Biochemist: A lysine stands out on the largely acidic helical face of our target, a DinB family protein from Ignavibacteriota. The binder is an antibody Fv.

The target sequence: MDEYERVALELKNLLSTITQEEFTKIRDPFTKDEDCRSIQSVMKHVVAAGYRYADQFCDFLMKPKENHNYHIYNVLNAIDEFEKVIQLTSETVVGNLQMTREEIQSTLAETRWGQLNIEMMFEHAIVHILRHRRQIEKLLQSGR

The starting design: VH: QVQLQESGAEVMKPGASVKISCKATGYDLATYNMEWVKQRPGHGLEWIGEINNRTGETYYNEKFKGKATFTADTSSNTAYMQLSSLTSEDSAVYYCARVFFSDTYWGQGTTLTVSS VL: DIELTQSPATLSVTPGDSVSLSCRASQSVGVNLHWYQQKSHESPRLLIKYIELLVSGIPSRFSGSGSGTDFTLSINSVETEDFGMYFCQQLTGFPRTFGGGTKLEIK

Structure prediction before any mutation:
């Protein structure tokens, strides 16, 4: 959880330096990956995936899931919505941060990402944030 | 619902120490950091510092180092701030606040009066 | 420390007036500028986060704008429950700092 919060803060800090023009600018119109056309499209994907990870944490912990109604239209509301994803994740997993190895293994389940337990899901969520931060950094540098 | 309930008003003599409590209800204290804020008439709001309630790690505004000490007791879901070597300048309302990025909840405030 | 200067210090108005409150930072705070309301004998209440994002449950007559060092809180058609203190806060620099406040009072 501490590592997840740290990588999340780093992405938020990067977004805080980005203008609205930079956020919406189409940077690779020829990519087949629509999530990579602009920083806005990257962040739409990051927020959507973040809510899917939170839903999977709810499933692992047998907690009720909530509907997620949001719209990403500017850099400020992308920051805000990303923070809501992190907050929901923290609230969902609280009280389970010191699981035993046996407890972790008992969470093993089929997920949309394959057969994973809760520890593997956290590692997946962390790497996802790091990959897309690097992607945003590359988009900012390739703006020529 | 999230609530932060602070301890009641205090009247203290110069040189004493006081410990203000902040009890969280509606959430697990260990999930979020706690910040502490001082408010005096004419001096506005001053950020004292923060504590990670899970790890006990603290960060203090340099102005309050040696004055304020934060602790947390996750088993009672309560955070604490101790103020030492009280002077009349410590007379203020003290707030605890739950902080997560831009999302905050505030305690009701604890009035401290330091008089001889 | 990043200094936040609010003006005016006091604003006397009649309900129904529209007003603007200023907050100026001594250096850029990027997007990390928030607005609080504090009514008499109450704790602060967050109104606007990240310059312009209205907090859930806050009336739409409140809005925020600005960039970098110059920020504005606007209230369109002030209502009687809006009287009180308004503070800006920055979260970019350490320590976190607040403006000195603007008192909105009835004329």
């Amino acid at each position: 959880m501490d590592e997840y919060e740290r990588v999340a803060l780093e992405l938020k800090n990067l977004l805080s330096t980005i203008t609205q023009e930079e956020f919406t600018k189409i940077r690779d119109p020829f990519t087949k990956d629509e999530d990579c056309r602009s920083i806005q499209s990257v962040m739409k994907h990051v927020v959507a995936a973040g809510y899917r990870y939170a839903d999977q944490f709810c499933d692992f912990l047998m907690k009720p899931k909530e509907n997620h109604n949001y719209h990403i239209y500017n850099v400020l509301n992308a920051i805000d919505e990303f923070e809501k994803v992190i907050q929901l994740t923290s609230e969902t997993v609280v009280g389970n941060l010191q699981m035993t190895r046996e407890e972790i293994q008992s969470t093993l389940a089929e997920t949309r990402w394959g057969q994973l337990n809760i520890e593997m899901m956290f590692e997946h969520a962390i790497v996802h944030i790091l990959r897309h931060r690097r992607q945003i950094e590359k988009l900012l540098q390739s703006g020529r | 619902q999230v609530q932060l309930q602070e301890s009641g008003a205090e009247v203290m003599k110069p040189g004493a120490s006081v410990k203000i409590s902040c009890k969280a209800t509606g959430y697990d204290l260990a999930t979020y950091n706690m910040e502490w804020v001082k408010q005096r008439p004419g001096h506005g709001l001053e950020w004292i510092g923060e504590i990670n309630n899970r790890t006990g790690e603290t960060y203090y505004n340099e102005k309050f180092k040696g004055k304020a000490t934060f602790t947390a007791d996750t088993s009672s879901n309560t955070a604490y701030m101790q103020l030492s070597s009280l002077t009349s300048e410590d007379s203020a309302v003290y707030y605890c606040a739950r902080v997560f990025f831009s999302d905050t909840y505030w305690g009701q405030g604890t009035t401290l009066t330091v008089s001889s | 420390d990043i200094e936040l200067t609010q003006s005016p210090a006091t604003l006397s108005v009649t309900p129904g007036d529209s007003v603007s409150l200023s907050c100026r930072a001594s250096q850029s705070v990027g997007v990390n500028l928030h607005w609080y309301q504090q009514k008499s004998h109450e704790s602060p209440r967050l109104l606007i986060k990240y310059i312009e994002l209205l907090v859930s449950g806050i009336p739409s007559r409140f809005s925020g704008s600005g960039s970098g060092t110059d920020f504005t809180l606007s209230i369109n058609s002030v209502e009687t429950e809006d009287f009180g203190m308004y503070f800006c806060q920055q979260l970019t620099g350490f320590p976190r700092t607040f403006g000195g406040g603007t008192k909105l009072e009835i004329k």

Structural biologist: Every structure and binding outcome here is computed, not measured. H: and L: mark the antibody's heavy and light chains, each numbered sequentially. Unprefixed residues, like that lysine, K12, are the target's.

Biochemist: What happens with H:Y32->F, H:F100->Y and L:N32->D?

Structural biologist: This mutant is predicted to weaken binding greatly, with no reliable placement on the target. Originally, H:Y32 in CDR-H1 hydrogen-bonds to Q87 and E91, H:F100 in CDR-H3 rests against I86 and Q87, and L:N32 in CDR-L1 hydrogen-bonds to K12. Losing the tyrosine hydroxyl could be costly, but the mutations can't be separated.

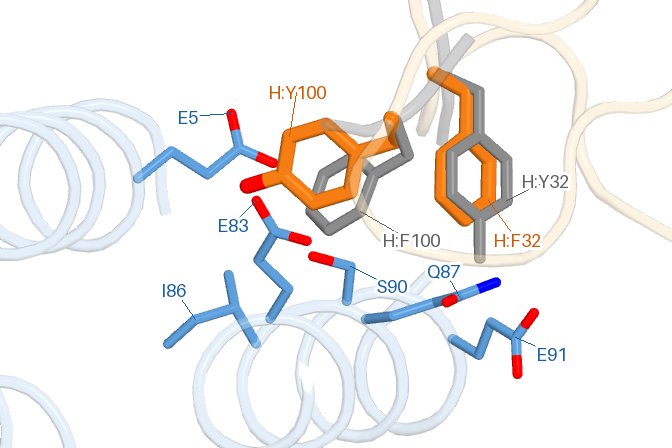
H:F100->Y and H:Y32->F overlaid on the earlier pose near I86, Q87 and E91, with old side chains gray, new ones orange and target residues blue. In every panel, a dashed line is a polar contact in that particular model; the text counts only contacts that most of the models share.

Biochemist: And H:D28->N, H:F101->R and L:Y50->I?

Structural biologist: Predicted binding is much weaker, and the pose is uncertain. H:D28 lies against V94, and H:F101 against E83 and I86. L:Y50, in CDR-L2, contacts K12 and I79 and hydrogen-bonds to E83. Removing both rings may strip away too much packing. We keep the starting design.

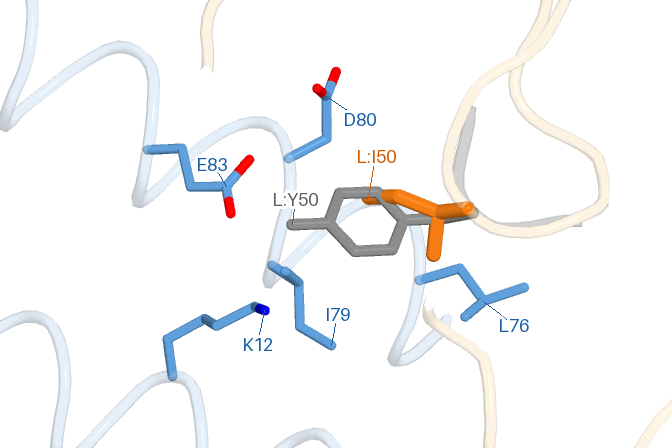
L:Y50->I overlaid on the earlier pose, with K12, I79 and E83.

Biochemist: What about H:F101->I alone?

Structural biologist: That is enough to weaken predicted binding sharply, leaving no dependable pose. Isoleucine is still hydrophobic, so I infer that the surface at E83 and I86 needs the ring's reach or flat shape.

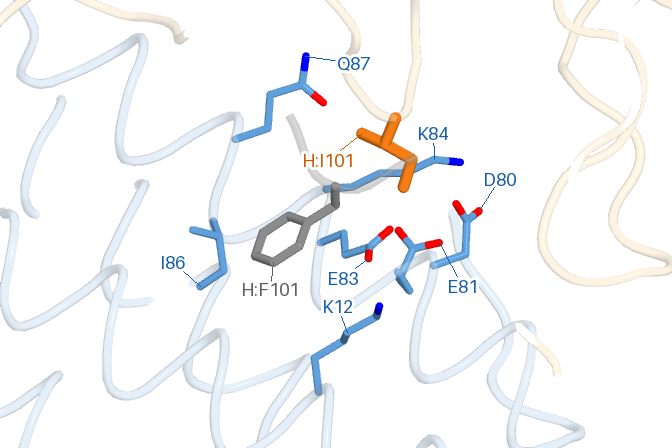
H:F101->I overlaid on the earlier pose, with E83, I86 and Q87.

Biochemist: How does L:G30->L fare?

Structural biologist: It is predicted to strengthen binding. Glycine makes no steady contact, whereas leucine reaches from CDR-L1 to S16, probably burying extra surface. L:E52 also gains a hydrogen bond to N74. This becomes the working design.

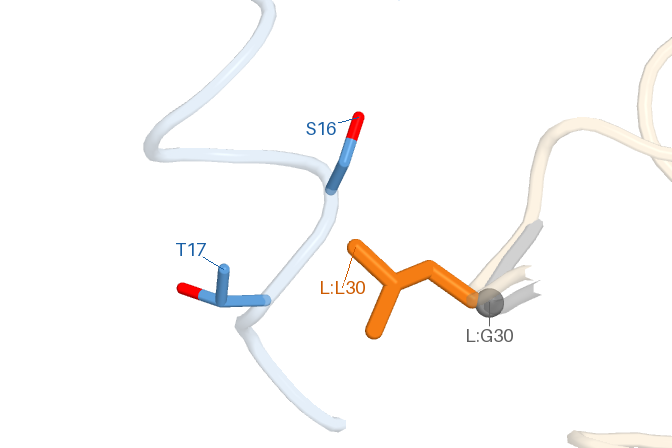
L:G30->L beside S16 and T17.

Biochemist: And H:A30->I?

Structural biologist: Predicted binding is essentially unchanged. Isoleucine reaches V94, which alanine doesn't steadily touch, but the contacts don't explain why that brings no gain. The working design stays.

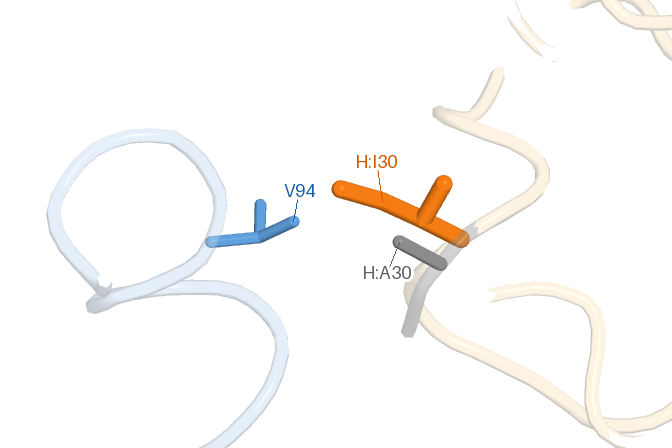
H:A30->I beside V94.

Biochemist: What do H:D28->P, H:L29->F and L:N32->D do?

Structural biologist: Together they are predicted to strengthen binding. Proline keeps the V94 contact and adds E91, while removing a negative charge near that glutamate. L:D32 turns the hydrogen bond with K12 into a salt bridge. H:F29, like the leucine, has no steady target contact. Elsewhere, H:F100 gains S90 and L:Y50 gains D80. Better charge matching may help, though no mutation is isolated. All three enter the working design.

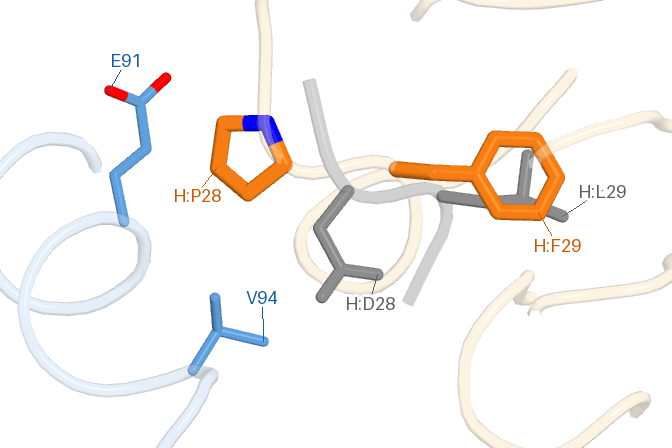
H:D28->P and H:L29->F, with E91 and V94.

Biochemist: Take H:P28->E, H:Y32->M and L:Y50->F.

Structural biologist: The prediction is a severe weakening of binding, without a trustworthy pose. Glutamate puts negative charge back near E91, and the other mutations remove the hydroxyls that bond to Q87, E91 and E83. Any of these could contribute, and none is kept.

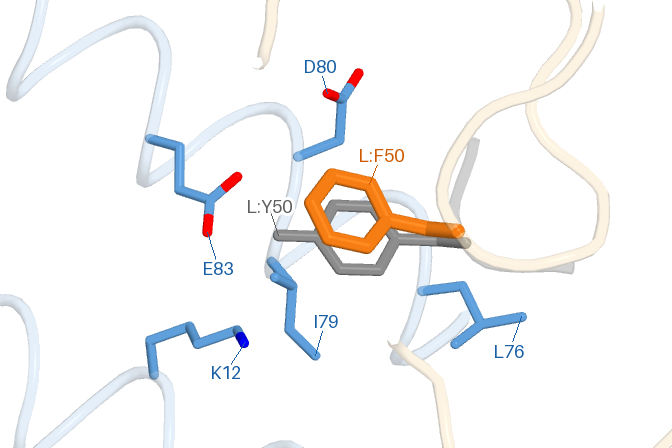
L:Y50->F overlaid on the earlier pose, with K12, D80 and E83.

Biochemist: What about H:A30->I with H:T31->V?

Structural biologist: The pair is predicted to strengthen binding. Isoleucine settles against V94, which alanine only grazes. Valine keeps threonine's contacts with S90 and E91 and adds V94, and L:I51 now meets L76. Swapping a hydroxyl for a methyl plausibly completes a hydrophobic patch. H:A30->I was neutral alone, but in an earlier background, so valine can't take sole credit. Both join the working design.

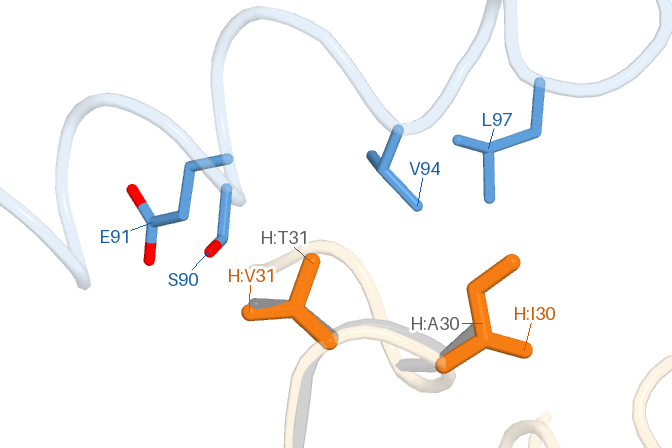
H:T31->V and H:A30->I, with S90, E91 and V94.

Biochemist: And L:D32->E with L:Y50->W?

Structural biologist: They are predicted to weaken binding substantially. Glutamate preserves the K12 salt bridge. Tryptophan still covers L76, I79, D80 and E83, but loses tyrosine's K12 contact and hydrogen bond to E83. H:S102 picks up hydrogen bonding to E83, while H:R54 loses M1 and L:I51 loses L76. I suspect the bulkier ring, though the longer acid may also fit poorly. We keep neither.

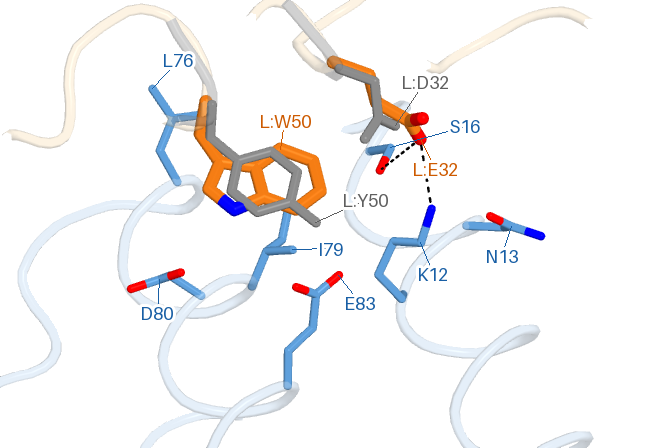
L:Y50->W and L:D32->E, with K12, L76, D80 and E83.

Biochemist: How about H:R98->A, L:L30->F and L:Y50->D?

Structural biologist: Binding is predicted to be far weaker, and no pose is convincing. In the working design, H:R98 only brushes Q87, and L:L30 skims S16 and T17. Aspartate replaces a well-packed ring with negative charge beside D80 and E83, a plausible but unisolated cause. The mutant is dropped.

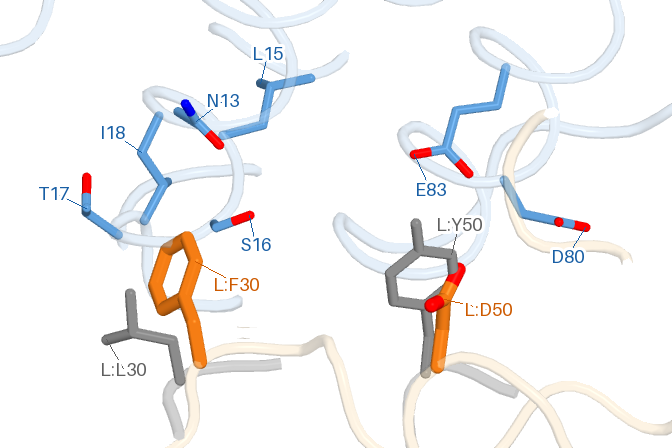
L:Y50->D and L:L30->F overlaid on the earlier pose, with S16, T17, D80 and E83.

Biochemist: What does L:I51->Y do?

Structural biologist: It leaves predicted binding about level. Both side chains lean on L76 from CDR-L2, so the ring apparently adds little. Isoleucine stays.

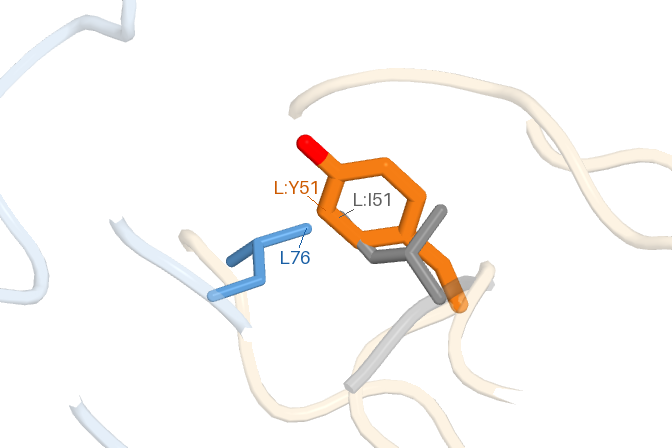
L:I51->Y beside L76.

Biochemist: And H:V31->Y, L:V31->L and L:Y50->F?

Structural biologist: This combination is predicted to weaken binding markedly, leaving the pose unresolved. H:V31 fits against S90, E91 and V94, and L:V31 against S16 and L76. Larger residues may crowd those spots, while phenylalanine cannot hydrogen-bond to E83. The working design stands.

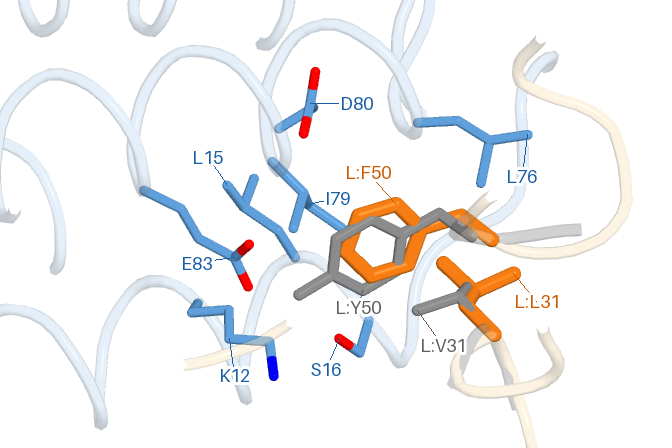
L:Y50->F and L:V31->L, with S16, L76 and E83.

Biochemist: What about H:R54->G and H:F101->K?

Structural biologist: Predicted binding weakens steeply, with no credible placement. Glycine gives up the salt bridges that H:R54 makes from CDR-H2 to D2 and E5. Lysine might complement E83, but lacks the ring that covers L9 and I86. Neither is kept.

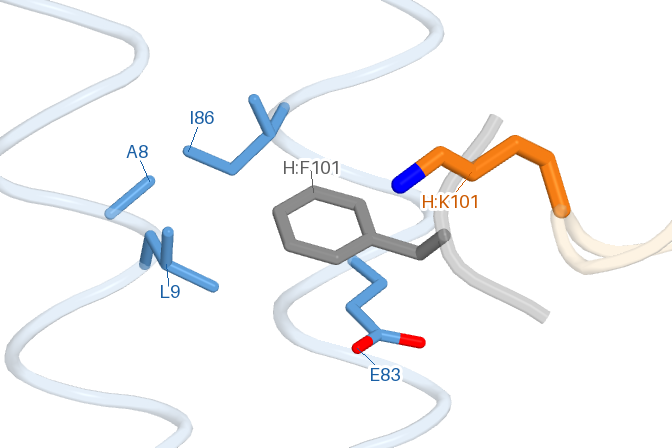
H:F101->K overlaid on the earlier pose, with L9, E83 and I86.

Biochemist: And L:Y50->S with L:L53->S?

Structural biologist: These are predicted to weaken binding heavily, and the pose is again unreliable. L:L53 normally covers L76, N77 and D80, next to the tyrosine. Serines are probably too small to fill either place, so we discard them.

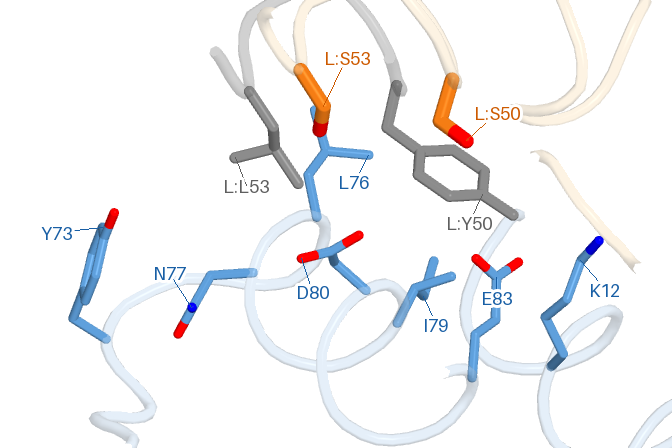
L:Y50->S and L:L53->S overlaid on the earlier pose, with L76, N77, D80 and E83.

Biochemist: Which design is best overall?

Structural biologist: The one carrying H:D28->P, H:L29->F, H:A30->I, H:T31->V, L:G30->L and L:N32->D. It is predicted to bind far more strongly than the start, with a confidently modelled interface.

Its sequence: VH: QVQLQESGAEVMKPGASVKISCKATGYPFIVYNMEWVKQRPGHGLEWIGEINNRTGETYYNEKFKGKATFTADTSSNTAYMQLSSLTSEDSAVYYCARVFFSDTYWGQGTTLTVSS VL: DIELTQSPATLSVTPGDSVSLSCRASQSVLVDLHWYQQKSHESPRLLIKYIELLVSGIPSRFSGSGSGTDFTLSINSVETEDFGMYFCQQLTGFPRTFGGGTKLEIK

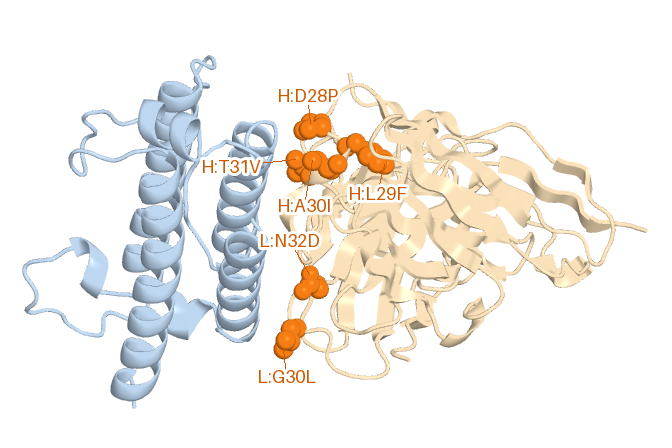
The whole final complex, with the target pale blue, the binder pale orange and side chains that differ from the start as orange spheres.

Biochemist: So what does this target want?

Structural biologist: The predictions favor an aromatic core: H:F101 against L9, E83 and I86, H:F100 beside it, and tyrosines at H:32 and L:50 hydrogen-bonding to Q87, E91 and E83. Around that, they favor nonpolar H:P28, H:I30 and H:V31 at V94, leucine at L:30 near S16, and L:V31 and L:L53 at L76. Charges pair up: L:D32 with K12, H:R54 with D2 and E5, and framework L:K49 with D80.

They argue against replacing H:F101, where even isoleucine alone is costly. Every mutant altering either tyrosine also fares badly, though always alongside other mutations. The safer course is to preserve those rings and refine the edges.